Side-chain substitutions in an antibody Fv modelled against a DUF739 family protein

The target was a DUF739 family protein from Catenibacterium sp., possibly a single domain of it, and the binder was an antibody Fv. All structures and outcomes here were computed, and experiments might show different effects on binding.

Target sequence: MNEEISFDYSSLRGKIIEQFGTIKNFSEKWGHSYNTVSRKLNNKVSFSLQDIKETSKLLNIEPDEVPKYFFNLKVYKNKL

Starting design: VH: QVQLVQSGAEVKKPGESVKVSCKASGYTFTSYSMHWVRQAPGQGLEWMGWINPYNGNIQYNEKFKGRVTITADKSTSTAYMELSSLRSEDTAVYYCARFGYDNAYWGQGTTVTVSS VL: DIQMTQSPSSLSASVGDRVTITCKASQNIDEELAWYQQKPGKAPKLLISSANRLQSGVPSRFSGSGSGTDFTLTISSLQPEDFATYFCQQYLDFPYTFGQGTKVEIK

A model of the two together, with the target as the first chain:
């Protein structure tokens, strides 16, 4: 049971690029550094519930769309 | 079907202004940012700026600061780029573009020729 | 501004050749890099985003690699329709910046 839970943020990255042009510009509008946001998008740090609420407002993500953008589970591969 | 249709070619004299339109169809206009990129003959691509049509947020390439104005009309799903104080080096094809992670859509281009 | 430098500026190749084009960023851009194809009189067409993410409808003979500052576009077996100019573009930060282009010509 050594699997890490990670999420595929490709849809979220797409939404960010479509509306803000760059992840860096989105980060500034959200009030966080690029490095902080990049770490979340790369599964180094999780999105908190507050993070999901704030980013959903910025990106006009409806509650029923939240799973598509934040909880699209990646396929795990165990290291042997 | 996403389409970006631009206004026709323009011939201008130095010191004049040009306003290029870009009519969007096949998607919700206010859900995506619109960018402007130009290409001088035999040259690379040069980003001019962008607008978010939902909230009106705008950013310009500093190279064009004071000369470029980008606007959007939600009621007609049309973006505009106006370049003032034209110079001969402004001769280029001007594109509108909708950039995305999985897609990029470009207008057909508008040739602007600036000559005396 | 982040400068993008492509190499070579042009090349001549035959159908079936393996073609490699490189792009170097003046600073780390992670994987925020796209590759475009442009034919004369046409707007650019997106081939690859995120350094290696092949776009839908783009032939699998196209591939991208790299991260940070050094990026490569590879065409594994050049086809007649691949004779065009290719551009890299960074989208880490505004202004978006593009490489100067690589013209791929028929030998």
């Amino acid at each position: 049971m050594n699997e890490e839970i990670s999420f595929d943020y490709s849809s979220l990255r797409g939404k960010i690029i479509e509306q803000f042009g760059t992840i860096k510009n989105f980060s500034e509008k959200w009030g966080h550094s690029y490095n902080t946001v990049s770490r979340k998008l790369n599964n180094k740090v999780s999105f908190s519930l507050q993070d999901i609420k704030e980013t959903s407002k910025l990106l006009n993500i409806e509650p029923d769309e939240v799973p598509k953008y934040f909880f699209n589970l990646k396929v795990y591969k165990n290291k042997l | 079907q996403v389409q970006l249709v631009q206004s026709g070619a323009e011939v201008k004299k130095p010191g004049e202004s040009v306003k290029v339109s870009c009519k969007a169809s096949g998607y919700t206009f206010t859900s995506y940012s619109m960018h402007w990129v130009r290409q001088a003959p035999g040259q690379g691509l040069e980003w001019m700026g962008w607008i978010n049509p939902y909230n009106g947020n705008i950013q310009y390439n500093e190279k064009f600061k004071g000369r470029v104005t980008i606007t959007a009309d939600k009621s007609t799903s049309t973006a505009y780029m106006e370049l003032s104080s034209l110079r001969s080096e402004d001769t280029a094809v001007y594109y509108c573009a909708r950039f995305g992670y999985d897609n990029a859509y470009w207008g057909q281009g508008t040739t602007v020729t600036v000559s005396s | 501004d982040i400068q993008m430098t492509q190499s070579p500026s042009s090349l001549s190749a035959s159908v079936g050749d393996r073609v490699t084009i490189t792009c170097k960023a003046s600073q780390n851009i992670d994987e925020e890099l796209a590759w475009y194809q442009q034919k004369p009189g046409k707007a650019p067409k997106l081939l690859i985003s995120s350094a290696n993410r092949l776009q839908s409808g783009v032939p699998s003979r196209f591939s991208g690699s790299g991260s940070g500052t050094d990026f490569t576009l590879t065409i594994s077996s050049l086809q007649p329709e691949d004779f065009a100019t290719y551009f890299c573009q960074q989208y880490l930060d505004f202004p978006y910046t593009f490489g100067q282009g690589t013209k791929v010509e028929i030998k």

Binder residues are marked HC (heavy chain) or LC (light chain), and unmarked residues belong to the target. Numbering runs sequentially along each chain and follows no antibody scheme.

The starting design sat across a target helix and the turn after it. HC Tyr101 lay against Ser10, Arg13 and Gly14, while CDR-H1 and CDR-H2 held the helix end from Glu18 to Phe20. LC Phe94 and LC Tyr96 covered the turn at Gly21 and Thr22. LC Glu32 and LC Asp93 formed salt bridges with Arg13 and Lys24, respectively. Each variant was made from, and compared with, the best design so far, called the working design.

1. With glycine in place of HC Ser31 and phenylalanine in place of LC Leu92, the Fv was predicted to bind better. HC position 31, in CDR-H1, only grazed the target before and after. In CDR-L3, phenylalanine packed against Tyr34 as leucine had. An aromatic ring may suit that partner better, but the contacts showed no clear cause for the gain. Both substitutions entered the working design.

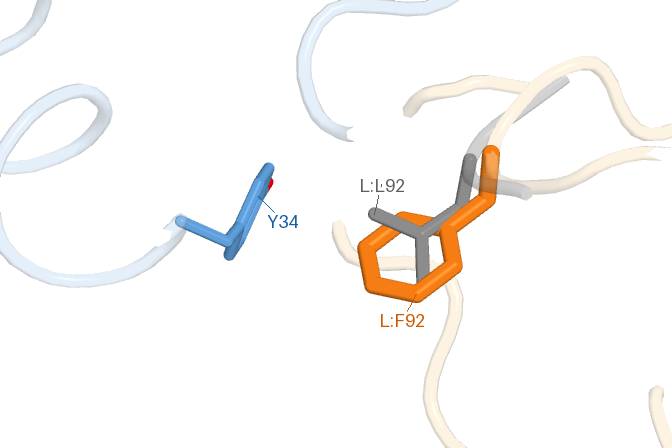
Phenylalanine in place of LC Leu92 beside target Tyr34, with the old side chain gray, the new one orange and the target blue. Dashes in these pictures mark polar contacts in a single prediction; the discussion ignores those that don't recur across predictions.

2. Arginine in place of HC Tyr54, histidine in place of HC Asp102 and tyrosine in place of LC Glu32 were together predicted to strengthen binding. HC Arg54 kept the packing on Asn60 and extended from CDR-H2 to hydrogen-bond with Gln19 and the Leu58 backbone. HC His102 brushed Ser10, where aspartate had made no steady contact. In CDR-L1, LC Tyr32 traded a salt bridge for a hydrogen bond to Arg13 and packed on Ile23, while LC Glu31 took over the salt bridge. The charge pairing thus survived alongside new hydrophobic contact, which may explain the gain. All three were carried forward.

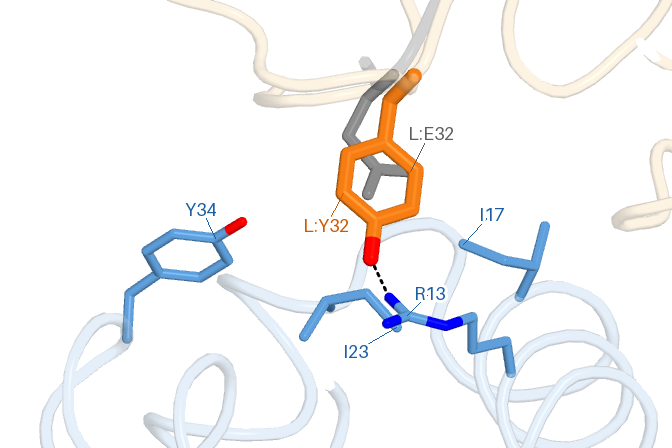
Tyrosine in place of LC Glu32, with target Arg13, Ile17, Ile23 and Tyr34.

3. Asparagine in place of HC Arg54, with aspartate in place of HC Tyr101, left predicted binding about the same. The shorter asparagine lost the hydrogen bonds and only skimmed Asn60. In CDR-H3, aspartate kept tyrosine's contact with Ile17 but not with Arg13 or Gly14. HC His102 gained a hydrogen bond to the Ser10 backbone, so either the losses were offset or those contacts mattered little. The working design was unchanged.

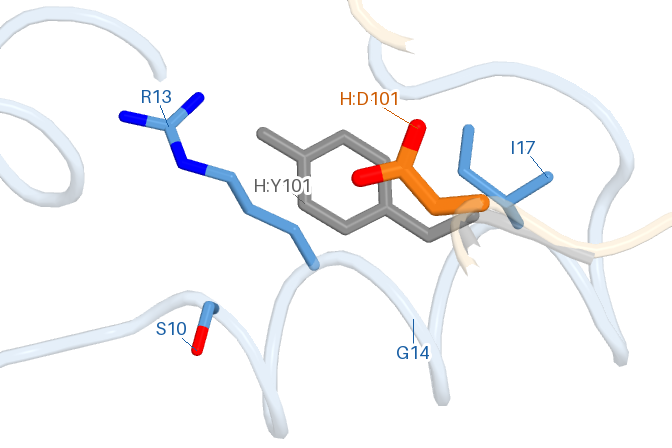
Aspartate in place of HC Tyr101, with target Ser10, Arg13, Gly14 and Ile17.

4. A variant with phenylalanine in place of HC Arg54, lysine in place of HC Phe99 and histidine in place of LC Tyr96 was predicted to bind worse and was dropped. Phenylalanine packed on Asn60 but could not supply arginine's hydrogen bonds. Histidine retained the bond to the Gly21 backbone but lost tyrosine's packing on the turn. Lysine, like the residue it replaced, hardly touched Ile17 and Glu18. Since variant 3 had tolerated losing HC Arg54, the thinner packing or the new charge in CDR-H3 seemed likelier causes.

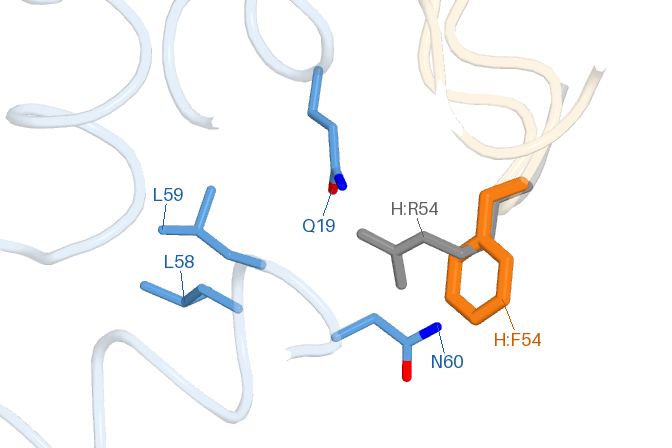
Phenylalanine in place of HC Arg54, with target Gln19, Leu58, Leu59 and Asn60.

5. Histidine in place of LC Phe94 and glutamine in place of LC Tyr96 were computed to be roughly neutral. Histidine still covered Gly21 and Thr22, though no longer Asn25. Glutamine preserved the hydrogen bond to the Gly21 backbone and the packing on Thr22, and HC contacts around Gln19 rearranged. The turn apparently accepted polar side chains that kept it covered. Neither substitution was retained.

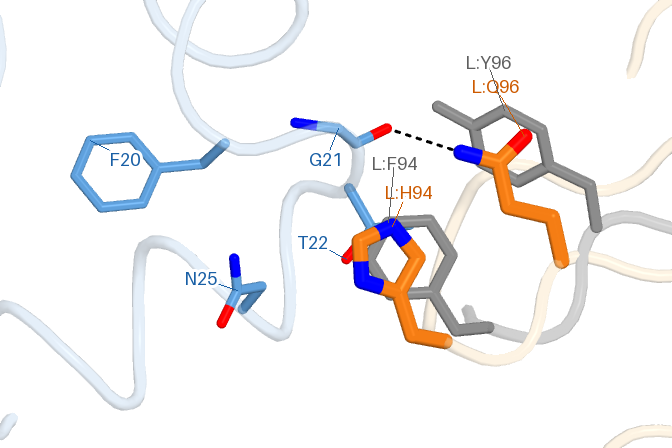
Histidine in place of LC Phe94 and glutamine in place of LC Tyr96, with target Phe20, Gly21, Thr22 and Asn25.

6. Aspartate in place of HC Phe99, combined with isoleucine in place of LC Phe94, was predicted to impair binding severely. The complex could not be modelled reliably, so no new contacts could be read. Aspartate may have been repelled by nearby Glu18, or branched isoleucine may have fitted the turn less well than a flat ring. The pair was discarded.

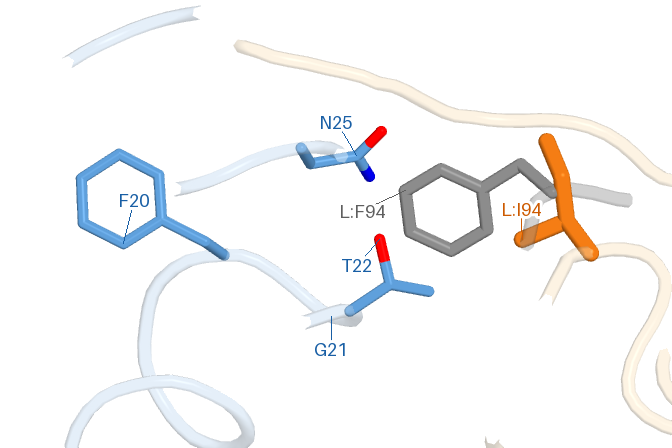
Isoleucine in place of LC Phe94, with target Phe20, Gly21, Thr22 and Asn25.

7. With glutamine in place of HC Ser33 and arginine in place of LC Asp30, the Fv was predicted to bind far more weakly. Glutamine kept serine's hydrogen bonds to the Glu18 and Gln19 backbone and added packing there. Arginine still lay against Tyr34, but hydrogen-bonded to Asn35 instead. Meanwhile HC Trp50 lost Phe20, and HC Arg54 lost Leu58 and Asn60. The larger side chains may have shifted the Fv, so that local gains came at a cost elsewhere. Neither was kept.

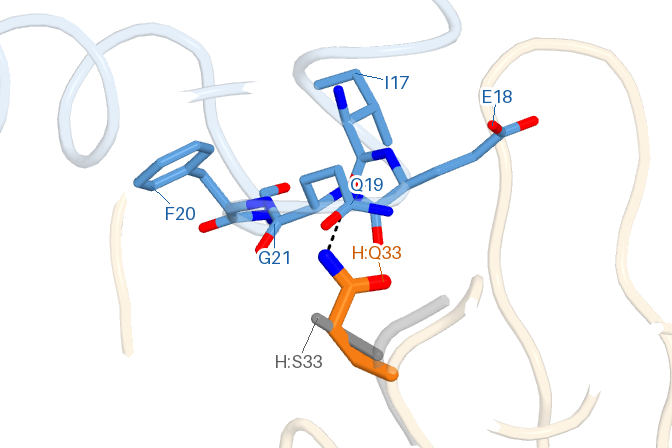
Glutamine in place of HC Ser33, with target residues Ile17 through Gly21.

8. Aspartate in place of HC Asn57, with isoleucine in place of both LC Tyr91 and LC Tyr96, was predicted to improve binding. HC position 57 remained at the fringe near Lys29, where a negative charge might help. LC Ile91 made only glancing contacts where tyrosine had packed on Ile17, and LC Ile96 kept Thr22 but lost Gly21, including the hydrogen bond. However, LC Tyr32 now packed on Ile17, and HC His102 packed on Ser10 and bonded to its backbone. Smaller CDR-L3 side chains may have let these other loops settle closer. This variant became the working design.

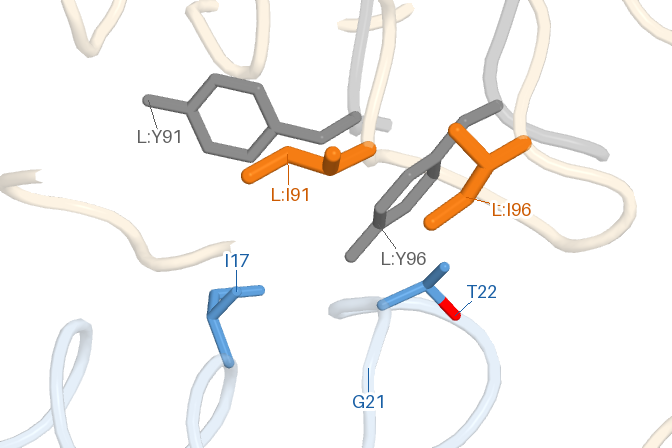
Isoleucine in place of LC Tyr91 and LC Tyr96, with target Ile17, Gly21 and Thr22.

9. Arginine in place of LC Tyr32, glutamine in place of LC Phe92 and asparagine in place of LC Asp93 were computed to be unfavorable. Arginine bonded to Tyr34, but gave up the packing on Ile17 and Ile23 and brought a like charge close to Arg13. Glutamine also bonded to Tyr34, losing phenylalanine's packing and its backbone bond with Lys24. Asparagine forfeited the Lys24 salt bridge. New polar contacts apparently could not repay these losses, and the working design stood.

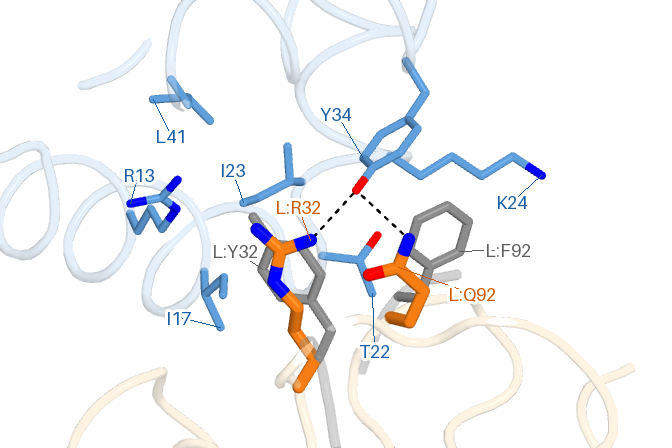
Arginine in place of LC Tyr32 and glutamine in place of LC Phe92, with target residues including Arg13, Ile23, Lys24 and Tyr34.

10. The variant with histidine in place of HC Tyr32, serine in place of LC Tyr32 and asparagine in place of LC Asp93 was predicted to bind much worse. Histidine packed on Glu18 as tyrosine had, but serine made no steady contact, and LC Phe92 lost Ile23 and Lys24. Asparagine touched Lys24 without a salt bridge. Removing the LC ring and charge probably mattered more than the HC exchange. Nothing was carried forward.

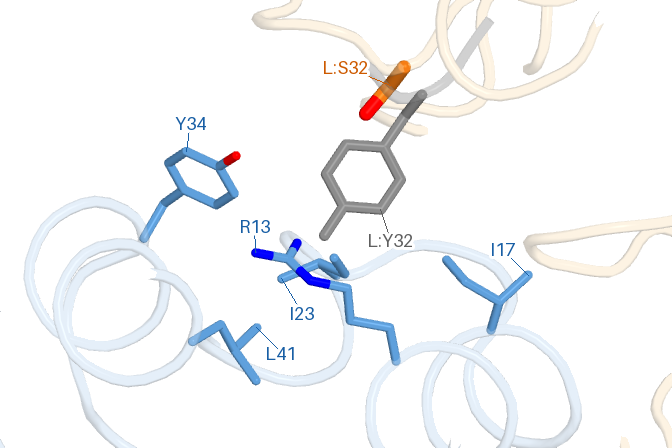
Serine in place of LC Tyr32, with target Arg13, Ile17, Ile23, Tyr34 and Leu41.

11. Arginine in place of HC Gly100, threonine in place of LC Tyr32 and asparagine in place of LC Asp93 were predicted to weaken binding greatly. Where glycine had just brushed Ile17, arginine formed a salt bridge with Glu18. Yet threonine, like serine, seemed too short to hold the target, and the Lys24 salt bridge was again lost. Any benefit of the new ion pair was outweighed, and the variant was set aside.

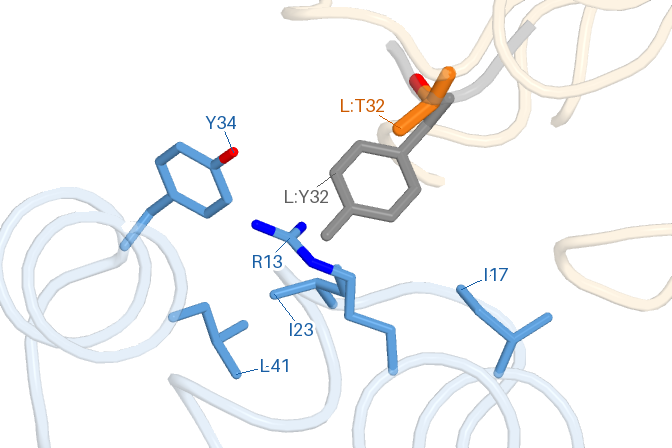
Threonine in place of LC Tyr32, with target Arg13, Ile17, Ile23, Tyr34 and Leu41.

12. Predicted binding was far weaker with tryptophan in place of HC Asp57, threonine in place of HC His102 and proline in place of LC Tyr32. Tryptophan gained packing on Phe20 and Lys29, but threonine lost Ser10, and proline kept only Ile23. Proline cannot hydrogen-bond to Arg13 as tyrosine did and may also have distorted CDR-L1. The variant was dropped although LC Asp93 was intact, suggesting that the hold on the Ser10 to Ile17 helix also mattered.

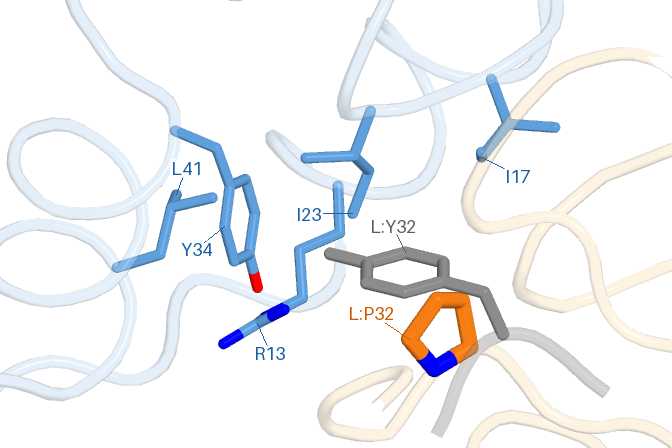
Proline in place of LC Tyr32, with target Arg13, Ile17, Ile23, Tyr34 and Leu41.

13. Asparagine in place of HC Tyr101, arginine in place of LC Tyr32 and leucine in place of LC Phe94 were computed to be strongly unfavorable. The first two scarcely met the helix that both tyrosines had gripped at Arg13 and Ile17, and HC His102 lost Ser10. Leucine kept Thr22 and Asn25 but uncovered Gly21. Removing three rings at once probably loosened both helix and turn, and none of the substitutions was adopted.

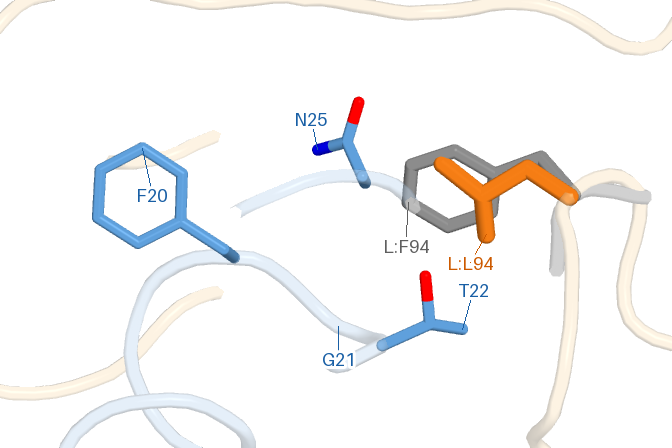
Leucine in place of LC Phe94, with target Phe20, Gly21, Thr22 and Asn25.

14. With asparagine in place of HC Asp57, glycine in place of HC Tyr101 and leucine in place of LC Tyr32, the Fv was predicted to bind more weakly. HC position 57 stayed marginal, and glycine lost the packing on Arg13 and Ile17. Leucine reached Ile23 but neither packed on Ile17 nor bonded to Arg13, and LC Phe92 again lost Ile23 and Lys24. A greasy side chain seemed to do only part of tyrosine's job. The working design was retained.

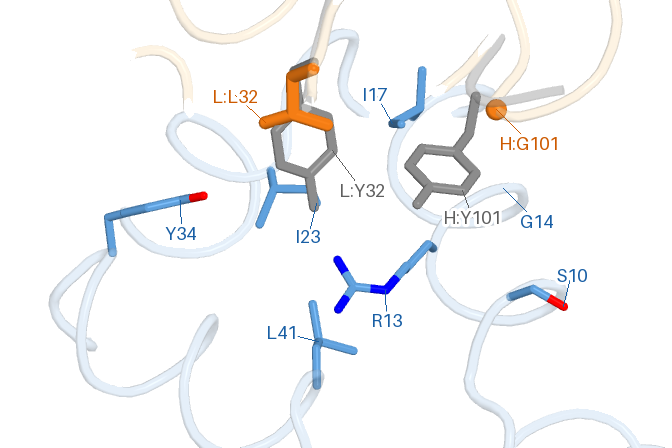
Leucine in place of LC Tyr32 and glycine in place of HC Tyr101, with target residues including Arg13, Gly14, Ile17 and Ile23.

15. Aspartate in place of HC His102, glutamate in place of LC Tyr32 and tyrosine in place of LC Ile91, all starting residues, were predicted to impair binding. Aspartate lost Ser10. Glutamate regained the Arg13 salt bridge, but LC Glu31 gave it up, so no ion pair was added. LC Tyr91 packed on Ile17 again, whereas HC Tyr101 left Ile17 and both LC positions 32 and 92 left Ile23. The lost packing plausibly explained the decline, and the reversions were not kept.

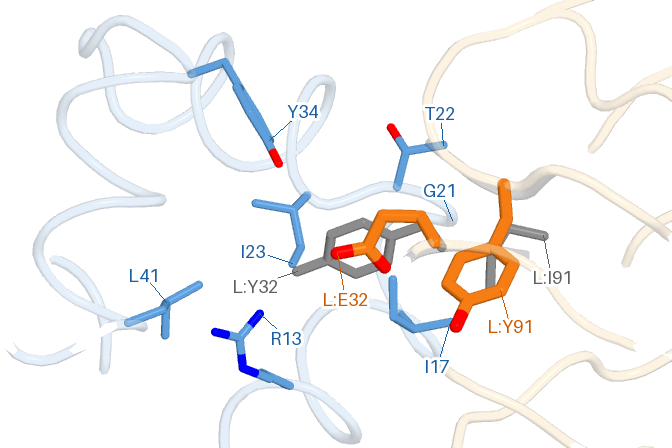
Glutamate in place of LC Tyr32 and tyrosine in place of LC Ile91, with target residues including Arg13, Ile17, Thr22 and Ile23.

The best design overall was variant 8, which included the substitutions of variants 1 and 2. It was predicted to bind far better than the starting design, with a confidently modelled interface.

Final design: VH: QVQLVQSGAEVKKPGESVKVSCKASGYTFTGYSMHWVRQAPGQGLEWMGWINPRNGDIQYNEKFKGRVTITADKSTSTAYMELSSLRSEDTAVYYCARFGYHNAYWGQGTTVTVSS VL: DIQMTQSPSSLSASVGDRVTITCKASQNIDEYLAWYQQKPGKAPKLLISSANRLQSGVPSRFSGSGSGTDFTLTISSLQPEDFATYFCQQIFDFPITFGQGTKVEIK

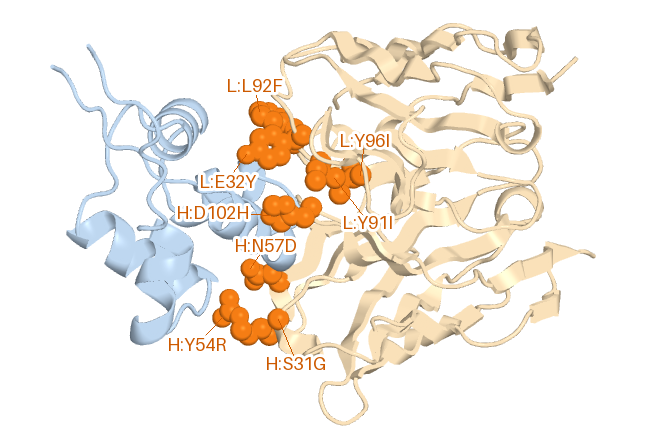
The final complex, with the target pale blue, the binder pale orange and side chains that differ from the start as orange spheres.

Because substitutions always came in groups, preferences at single positions remained inferences. The predictions most consistently favored tyrosine at LC position 32, able both to hydrogen-bond with Arg13 and to pack on Ile17 and Ile23. Every variant that replaced it, whether with a small, charged or aliphatic residue, fared worse. They also favored acidic LC Glu31 and LC Asp93 opposite Arg13 and Lys24, phenylalanine at LC position 92 against Ile23 and Tyr34, and a ring at LC position 94 over the turn. Isoleucines served at LC positions 91 and 96.

On the heavy chain, the predictions favored a small Ser33 bonding to the target backbone at Glu18 and Gln19, and histidine at position 102 against Ser10. HC Arg54 and HC Tyr101 made good contacts but could be replaced together without predicted loss. The models argued against charge at HC position 99, positive charge at LC positions 30 and 32, and new peripheral contacts bought by giving up the packing on Ile17 and Ile23.